User: How can a minibinder grip a site that combines a strand edge, a greasy helix face and charged loops? The target is a sugar nucleotide-binding protein from Thermoproteaceae, possibly just one domain of it.

Target sequence: GAVVRVAWIYGLGPGKVNFGKSVVEKLSRGEEVKAIVDQWGSPTLNTLIGEVMARLVDREFEGVLHAAGPRLSRFEFAMAIAKFFGFQTSLVKPISVRDLNYRAQRPRDSSLDSSMAVKMLEVPINDLNYALSIFKGEWEGLRHAGGVG

Starting binder: MVRRFFLLAARAKDDDDEEKVATVEVEVGDGEVKELPAVVQELNDDVNDDDDFIDILSFYIVDDDD

In silico complex, binder last:
């Protein structure tokens, strides 16, 4: 069968907080966000993961496919959200993994290369601006429908 | 047209404790994918003790129509 590997999943939805949702919620309220500058991954929007899976179930693909966002530090990701959503970027405060005692057990760089998935499935999952445009639209739609800030 | 399949989310064992695994059966109608983002997030929540920091997660797509 097919296996899809993703990283740093973010997005809206019921359930637990994730970093991307937390950044949007805090910055929209004028609150500071501390974000690690020296840990990298591939923040991946849940909406785009869903699209990848939907296209993959209609194919006779077997094997492992990496399908994740672009390589970013947590600080770069939080800054990108602030800029794209029009929040105050000075609220995004840099920190180091050394400030977070014992977080060094996680890989410094867990990013994934998704060029095959983008080419094969034509889902631009590694395009940050594309992902953020969807994320922002979902957030604005949710605020209109439910008054959630 | 409704497609039914299983999604199994698994993360690698990252200490001496147990591997976390979660499974859900998914229905997707007529090429609609709107349910999948919520399912993806739910499965991630089920296997992730730390809500915002799972490094790599594998989703296994198992078709039960065969």
């Amino acid at each position: 069968g097919a296996v899809v590997r993703v990283a740093w999943i973010y997005g809206l939805g019921p359930g637990k907080v994730n970093f991307g949702k937390s950044v949007v919620e805090k910055l929209s309220r004028g609150e500071e966000v501390k974000a690690i500058v020296d840990q990298w991954g591939s923040p991946t929007l849940n909406t785009l993961i869903g699209e990848v899976m939907a296209r993959l179930v209609d194919r006779e693909f077997e094997g492992v496919l990496h399908a994740a966002g672009p390589r970013l530090s947590r600080f770069e990701f939080a800054m990108a959200i602030a800029k794209f959503f029009g929040f105050q970027t000075s609220l995004v405060k840099p920190i180091s993994v050394r400030d977070l005692n014992y977080r060094a057990q996680r890989p410094r760089d867990s990013s994934l290369d998704s060029s095959m998935a983008v080419k094969m499935l034509e889902v631009p999952i590694n395009d940050l601006n594309y992902a953020l445009s969807i994320f922002k639209g979902e957030w604005e739609g949710l605020r209109h429908a439910g008054g959630v800030g | 047209m409704v497609r039914r399949f299983f999604l199994l989310a698994a993360r690698a064992k990252d200490d001496d404790d147990e591997e976390k695994v979660a499974t859900v059966e998914v229905e997707v109608g007529d090429g609609e994918v709107k349910e999948l983002p919520a399912v993806v997030q739910e499965l991630n929540d089920d296997v992730n003790d730390d809500d915002d920091f799972i490094d790599i997660l594998s989703f296994y797509i198992v078709d039960d129509d065969d």

Advisor: Each surface needs different chemistry: backbone hydrogen bonds, nonpolar packing or polar partners. The starting binder pairs its third strand with the target's Ala2, Val4 and Val6, and lays its helix near the target's Met53. All structures and binding effects here are predictions from modelled interfaces, not measurements. Each step mutates the binder's parent sequence, the best so far.

User: Would Val40→Thr, Gln41→Leu and Phe59→His be a gain or a loss for binding?

Advisor: A predicted loss, with no reliable pose. In the parent, Val40 and Phe59 both touch the target's Ile9 and Met53, while Gln41 hydrogen-bonds to its Asn46. The mutations put polar groups on a greasy patch and remove a polar partner, and any of them could be responsible.

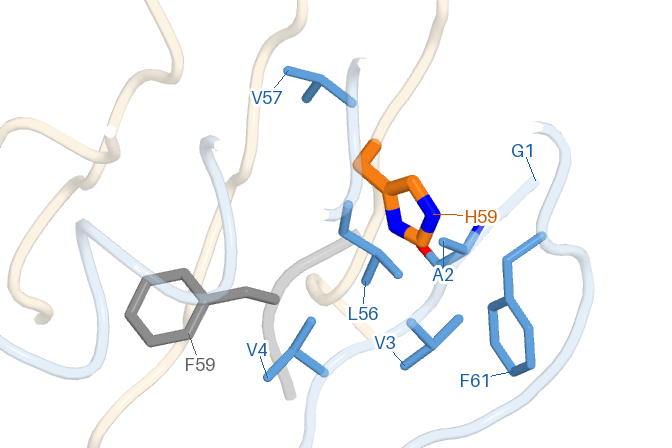
Phe59→His overlaid on the parent pose near the target's Val4, Leu56 and Val57, with the old side chain gray, the new one orange and target residues blue. Dashes in these pictures mark polar contacts in a single prediction; a bond that most other predictions lack is treated as absent in the text.

User: Does the Val40→Ala, Asp55→Glu variant bind less well than the parent sequence?

Advisor: Yes, less well in the prediction, and its placement is uncertain. Alanine offers less surface to the target's Ile9, Ile49 and Met53. Glutamate keeps the charge that pairs Asp55 with the target's Arg106, but its extra length may fit poorly.

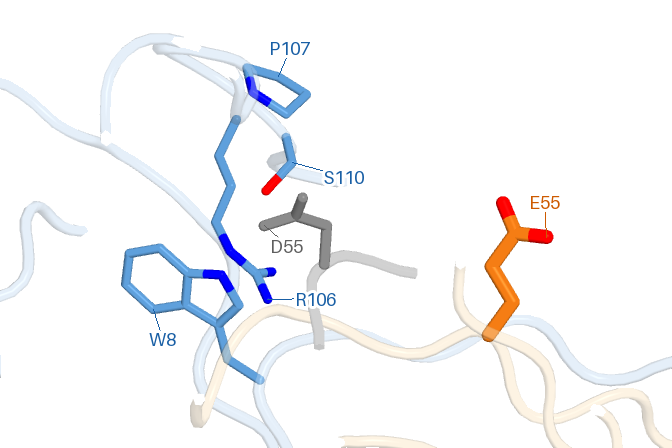
Asp55→Glu overlaid on the parent pose, by the target's Arg106, Pro107 and Ser110.

User: Phe5→Gly with Ile61→Gln would impair recognition. True?

Advisor: True, recognition is predicted to suffer, and no dependable pose emerges. Both original side chains cover the target's Val57, and Ile61 also reaches its Met53 and Leu56. Removing one and making the other polar plausibly weakens that hydrophobic cover.

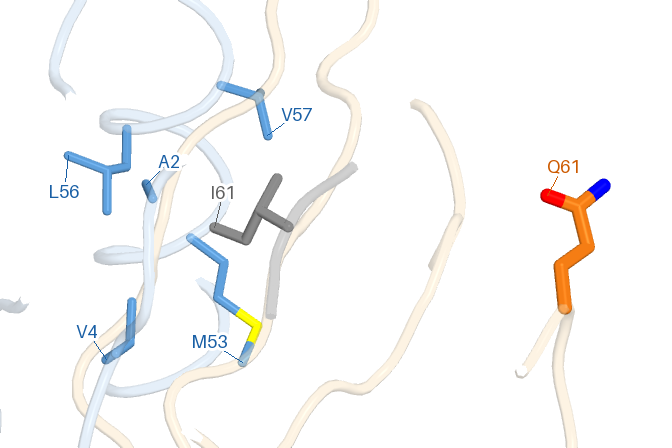
Ile61→Gln overlaid on the parent pose, among the target's Met53, Leu56 and Val57.

User: Is binding impaired by Asp16→Asn, Gly29→Arg and Pro37→Ala?

Advisor: No, predicted binding is enhanced, and this becomes the parent sequence. Positions 16 and 29 make no lasting target contact before or after. In the helix, Ala37 keeps proline's contact with the target's Asn46 but leaves Thr47, while the binder's Val33 moves from the target's Ala54 to Gly50 and Glu51. Alanine may suit the helix better, though its contribution isn't isolated.

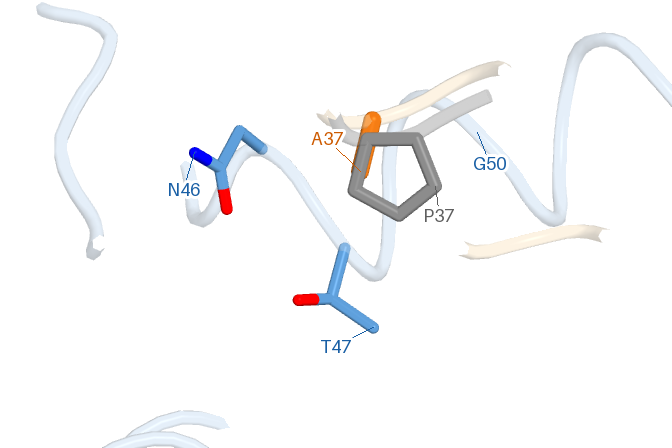
Pro37→Ala beside the target's Asn46, Thr47 and Gly50.

User: Would Leu36→Val with Ile54→Leu be a gain or a loss?

Advisor: A large predicted loss, leaving no trustworthy pose. Leu36 lies against the target's Gly50, Met53 and Ala54, which shorter valine may struggle to reach. Ile54 packs and hydrogen-bonds with the target's Trp8, where leucine's different branching could alter the fit.

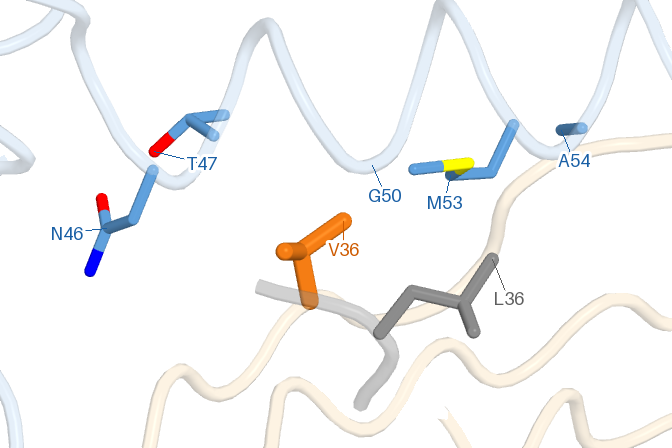
Leu36→Val facing the target's Gly50, Met53 and Ala54.

User: Does the Ala37→Val, Ser58→Ala variant bind less well than its parent?

Advisor: Yes, it is expected to bind far less well, and it cannot be placed reliably. Branched valine may crowd the spot where Ala37 meets the target's Asn46. In the strand, alanine lacks the hydroxyl through which Ser58 bonds to the target's Arg5.

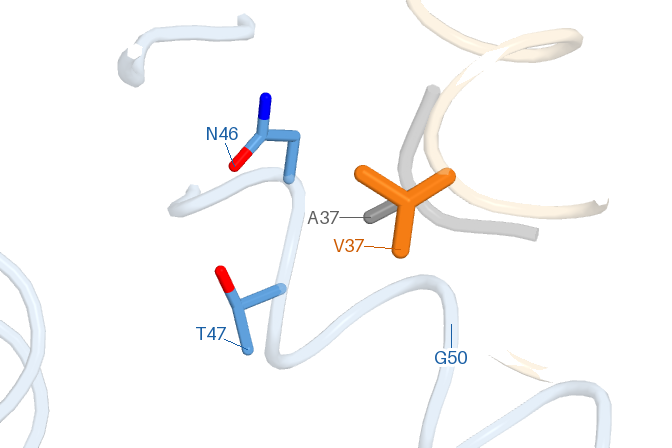
Ala37→Val near the target's Asn46, Thr47 and Gly50.

User: Val33→Asn with Ile56→Ser would impair recognition. True?

Advisor: True, computed recognition is impaired, and the pose is unresolved. Val33 rests on the target's Gly50 and Glu51, and Ile56 on its Ser110. Both replacements are polar, which may sacrifice packing without supplying useful hydrogen bonds.

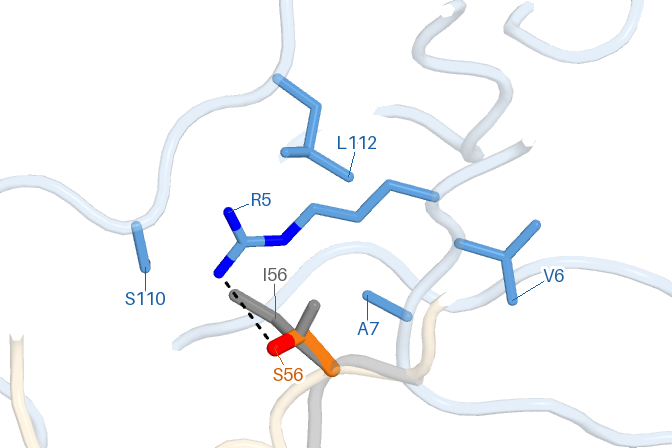
Ile56→Ser near the target's Arg5, Ser110 and Leu112.

User: Is binding impaired by Val33→Ile and Asp55→Ile?

Advisor: Not at all; it's predicted to improve, and both mutations carry forward. Ile33 keeps the target's Gly50 and Glu51 and adds Thr47. Position 55 gives up its salt bridge to the target's Arg106. Instead, Ile55 packs against the target's Val6 and takes over the backbone pairing there from the binder's Leu57.

The pose shifts, and the binder's Asp52 gains a hydrogen bond to the target's Gln39. Isoleucine favors strands and may support this new alignment, but the two mutations can't be judged separately.

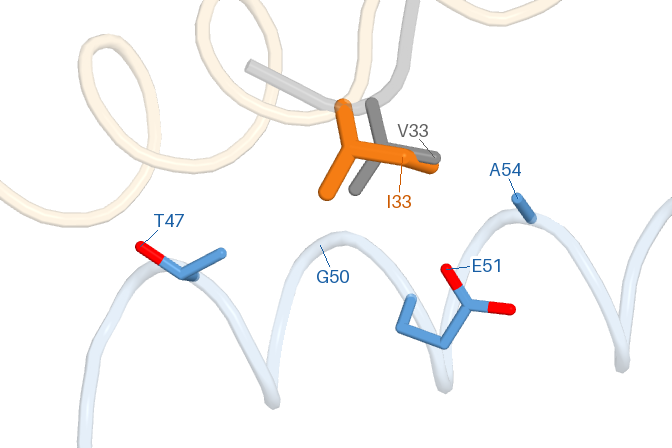
Val33→Ile by the target's Thr47, Gly50 and Glu51.

User: Would Ala38→Lys with Gln41→Leu be a gain or a loss?

Advisor: A loss, as modelled. Ala38 sits against the target's Pro14, whereas lysine only grazes its Asn46. Leu41 touches the target's Gly11 and Asn46 but cannot reproduce glutamine's hydrogen bond. The binder's Val40 also leaves the target's Met53, suggesting a less well seated helix.

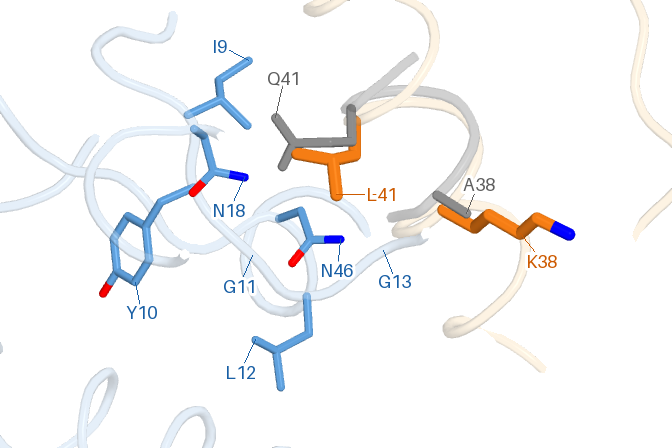
Gln41→Leu and Ala38→Lys near the target's Gly11, Gly13 and Asn46.

User: Does the variant with Glu42→Arg, Phe53→Tyr and Phe59→Ala bind less well than the parent sequence?

Advisor: Yes, far less well by prediction. Arg42 loses glutamate's contact with the target's Pro14, while Tyr53 keeps the target's Pro107 and adds Arg106. In the shifted parent, Phe59 spans the target's Ala2, Val4, Met53, Leu56 and Val57. Alanine retains only the backbone bond to Ala2, so the missing ring is a likely contributor.

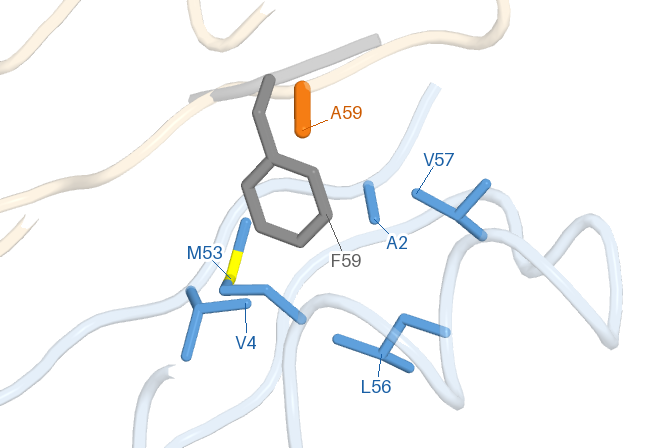
Phe59→Ala among the target's Ala2, Val4, Met53, Leu56 and Val57.

User: Glu32→Phe with Ser58→Ile would impair recognition. True?

Advisor: True, the predicted impairment is severe, with no credible pose. Yet Glu32 has no persistent target contact, and Ser58 now only brushes the target's Ala2 and Val3. The contacts don't explain this result.

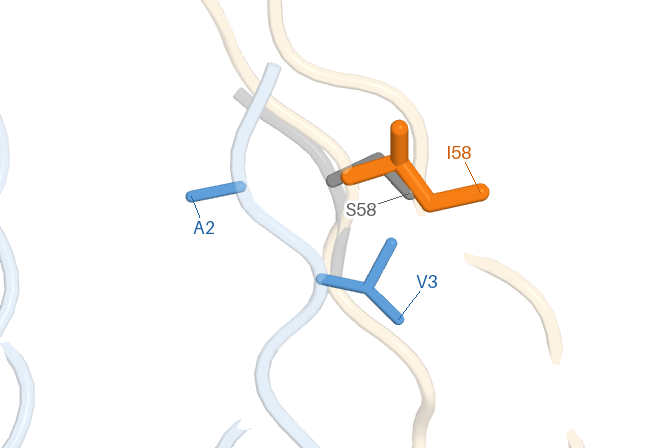
Ser58→Ile beside the target's Ala2 and Val3.

User: Is binding impaired by Ala38→Met and Phe59→Ile?

Advisor: Yes, predicted binding is greatly impaired. Met38 trades the target's Pro14 for Leu12 and Gly13. Ile59 still touches the target's Ala2 and Met53 but misses Val4, Leu56 and Val57. Being hydrophobic may not suffice here without the ring's breadth.

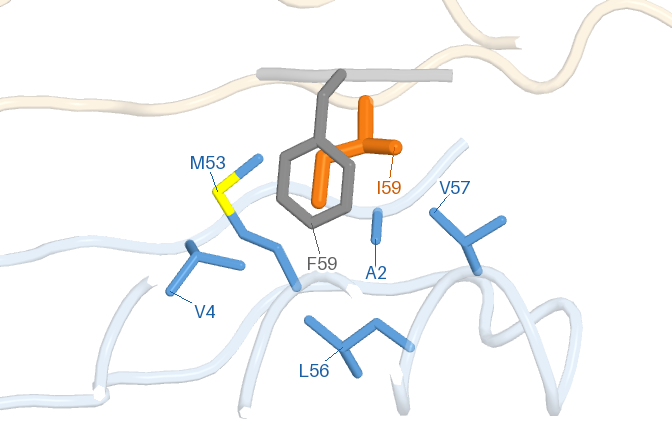
Phe59→Ile with the target's Ala2, Val4, Met53, Leu56 and Val57.

User: Would Ala37→Leu, Asp52→Glu and Ile54→Leu be a gain or a loss?

Advisor: A large computed loss, without a settled pose. Asp52 forms a salt bridge with the target's Arg74 and hydrogen bonds with its Gln39 and Ser110, geometry that a longer acid could disturb. Leucine also adds bulk at position 37, by the target's Asn46, and reshapes position 54, now against its Ser110 and Leu112.

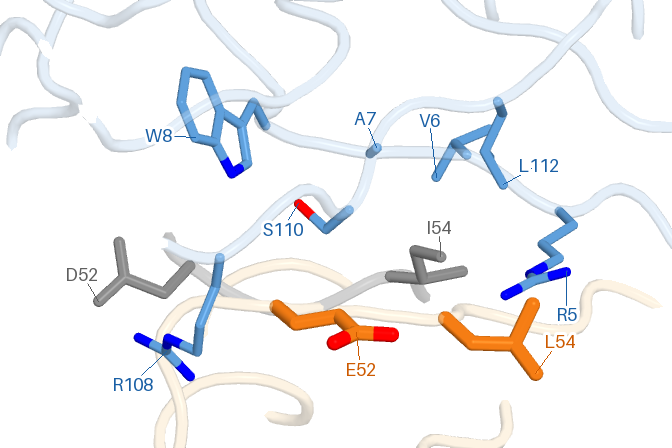
Asp52→Glu and Ile54→Leu near the target's Arg5, Trp8, Ser110 and Leu112.

User: Does the Asn16→Glu, Phe59→Ala variant bind less well than its parent?

Advisor: Yes, it is predicted to bind less well. Position 16 makes no regular target contact either way. Ala59 again keeps its backbone bond but loses the ring's packing, and the binder's Leu7, Leu36 and Val40 all leave the target's Met53. This suggests that Phe59 organizes a hydrophobic cluster, although Glu16 could act indirectly.

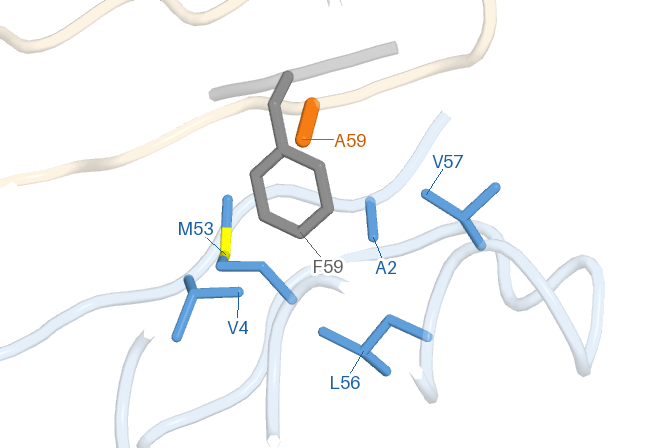
Phe59→Ala facing the target's Val4, Met53, Leu56 and Val57.

User: Ala37→Gln with Phe53→Leu would impair recognition. True?

Advisor: True, modelled recognition falls sharply. Gln37 still touches the target's Asn46, but the binder's nearby Ile33 loses the target's Thr47. Phe53 rests on the target's Pro107, whereas leucine only skims nearby residues, including the target's Trp8 and Arg106. An aromatic face may suit proline's ring better.

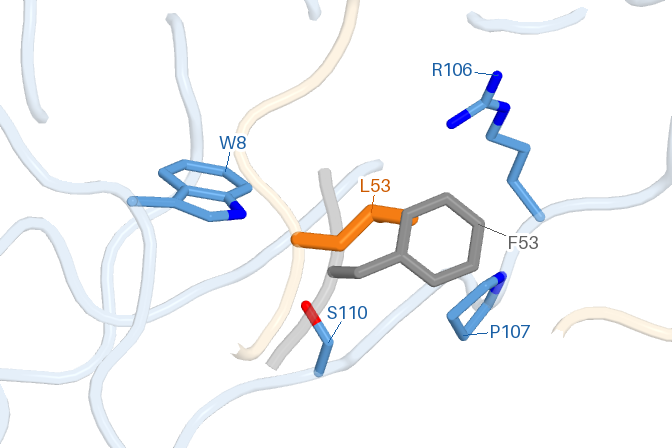
Phe53→Leu near the target's Trp8, Arg106 and Pro107.

User: Is binding impaired by Ala37→Val, Ala38→Tyr and Glu42→Asp?

Advisor: Yes, heavily in the prediction, and no convincing pose appears. The two alanines sit against the target's Asn46 and Pro14, so larger residues may hold the helix away. Shortening Glu42 could also cost its contact with that proline.

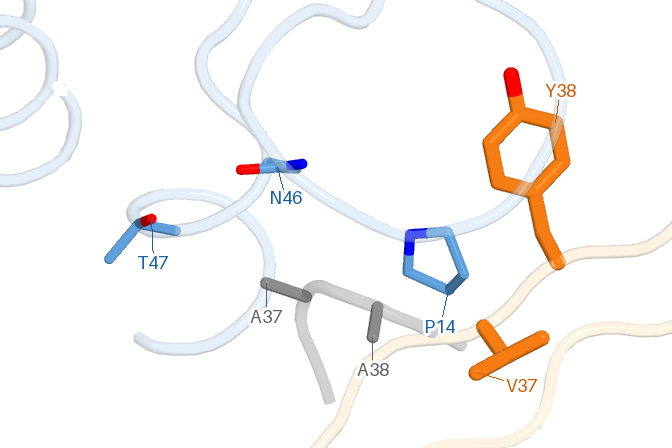
Ala37→Val and Ala38→Tyr overlaid on the parent pose, by the target's Pro14, Asn46 and Thr47.

User: Would Asp17→Ser with Ile55→Ala be a gain or a loss?

Advisor: A large predicted loss. Position 17 has no stable target contact in either form. Ala55 keeps the backbone pairing with the target's Val6 but loses the side-chain packing, and the binder's Asp52 and Phe53 leave the target's Pro107. Isoleucine's bulk may help anchor both the strand and the preceding loop.

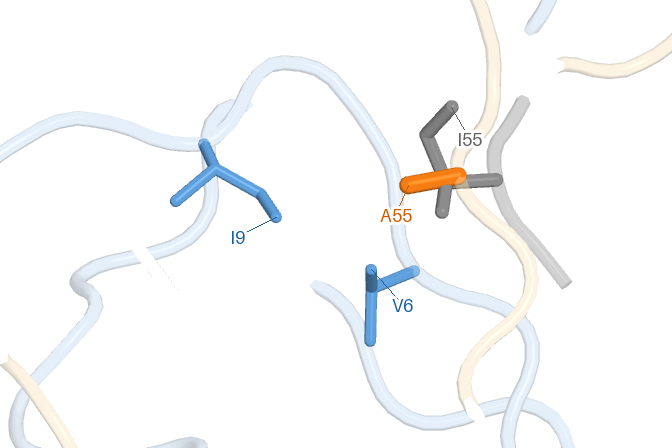
Ile55→Ala beside the target's Val6 and Ile9.

User: Does the Asp14→Glu, Ala37→Pro variant bind less well than the parent sequence?

Advisor: Yes, it is expected to bind much less well. Position 14 is only lightly in touch with the target's Pro107 either way. Pro37 adds the target's Thr47 and Gly50 to its Asn46 contact, but the binder's Ile33 loses those same partners. Proline may displace its neighbor or strain the helix.

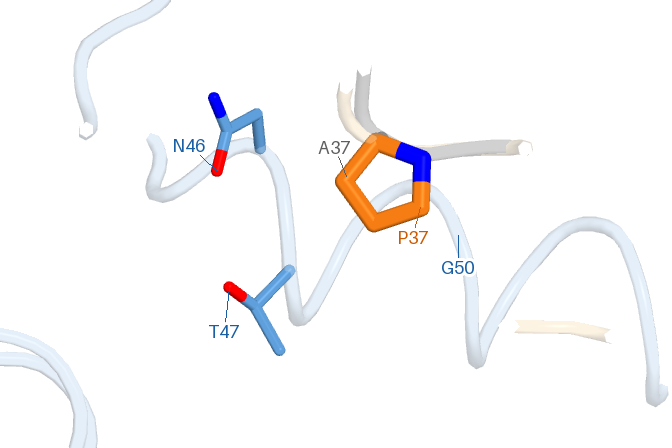
Ala37→Pro by the target's Asn46, Thr47 and Gly50.

User: Asp49→Val with Ile61→Ala would impair recognition. True?

Advisor: Not true; recognition is predicted to improve, and both mutations are kept. Asp49 has no consistent target contact, and valine just grazes the target's Arg106. Ala61, like isoleucine, touches the target's Val57.

The binder's first strand rearranges: Arg4 replaces Arg3 in the salt bridge to the target's Asp58, and Phe6 covers the target's Met53 and Val57 as the binder's Phe5 and Leu7 withdraw. A smaller residue at 61 may make room for this, but neither mutation is isolated.

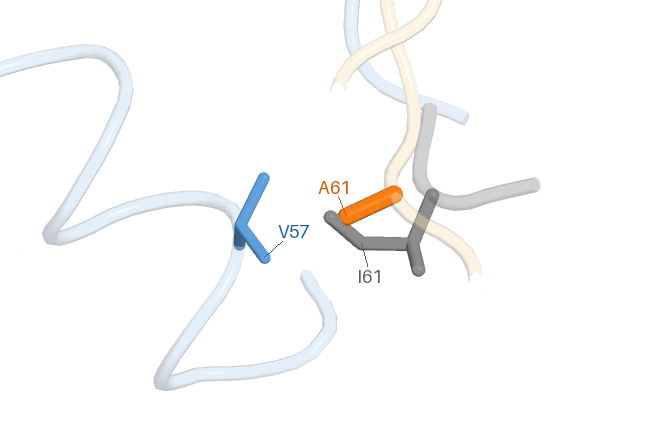
Ile61→Ala beside the target's Val57.

User: Which design is best overall?

Advisor: That last variant, with a confidently modelled interface and far better predicted binding than the start. It carries Asn16, Arg29, Ile33, Ala37, Val49, Ile55 and Ala61.

Final binder: MVRRFFLLAARAKDDNDEEKVATVEVEVRDGEIKELAAVVQELNDDVNVDDDFIIILSFYAVDDDD

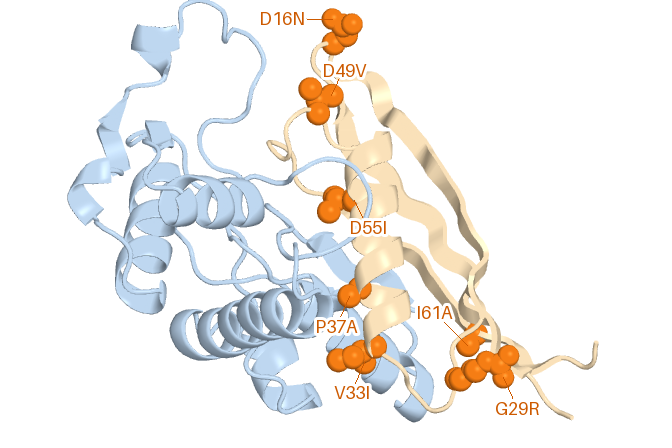
The final complex, with the target pale blue, the binder pale orange and side chains that differ from the start as orange spheres.

User: What does this target want from a binder?

Advisor: The predictions favor a strand whose positions 55, 57 and 59 pair with the target's Val6, Val4 and Ala2, with isoleucine at 55 and phenylalanine at 59. The binder's Phe6, Leu8, Leu36 and Val40 join Phe59 around the target's Met53, while alanine suffices at 61.

Along the binder's helix, they favor Ile33, small residues at 37 and 38, and Gln41 to hydrogen-bond with the target's Asn46. In the loop, they favor Asp52 for the target's Arg74 and Arg106, an aromatic residue at 53 for its Pro107, and Ile54 for its Leu112.

They disfavor shrinking binder positions 36, 40, 55 or 59, putting polar groups into the hydrophobic cluster, and placing proline at 37 or bulk at 37 or 38. Since every step combines mutations, each preference remains an inference.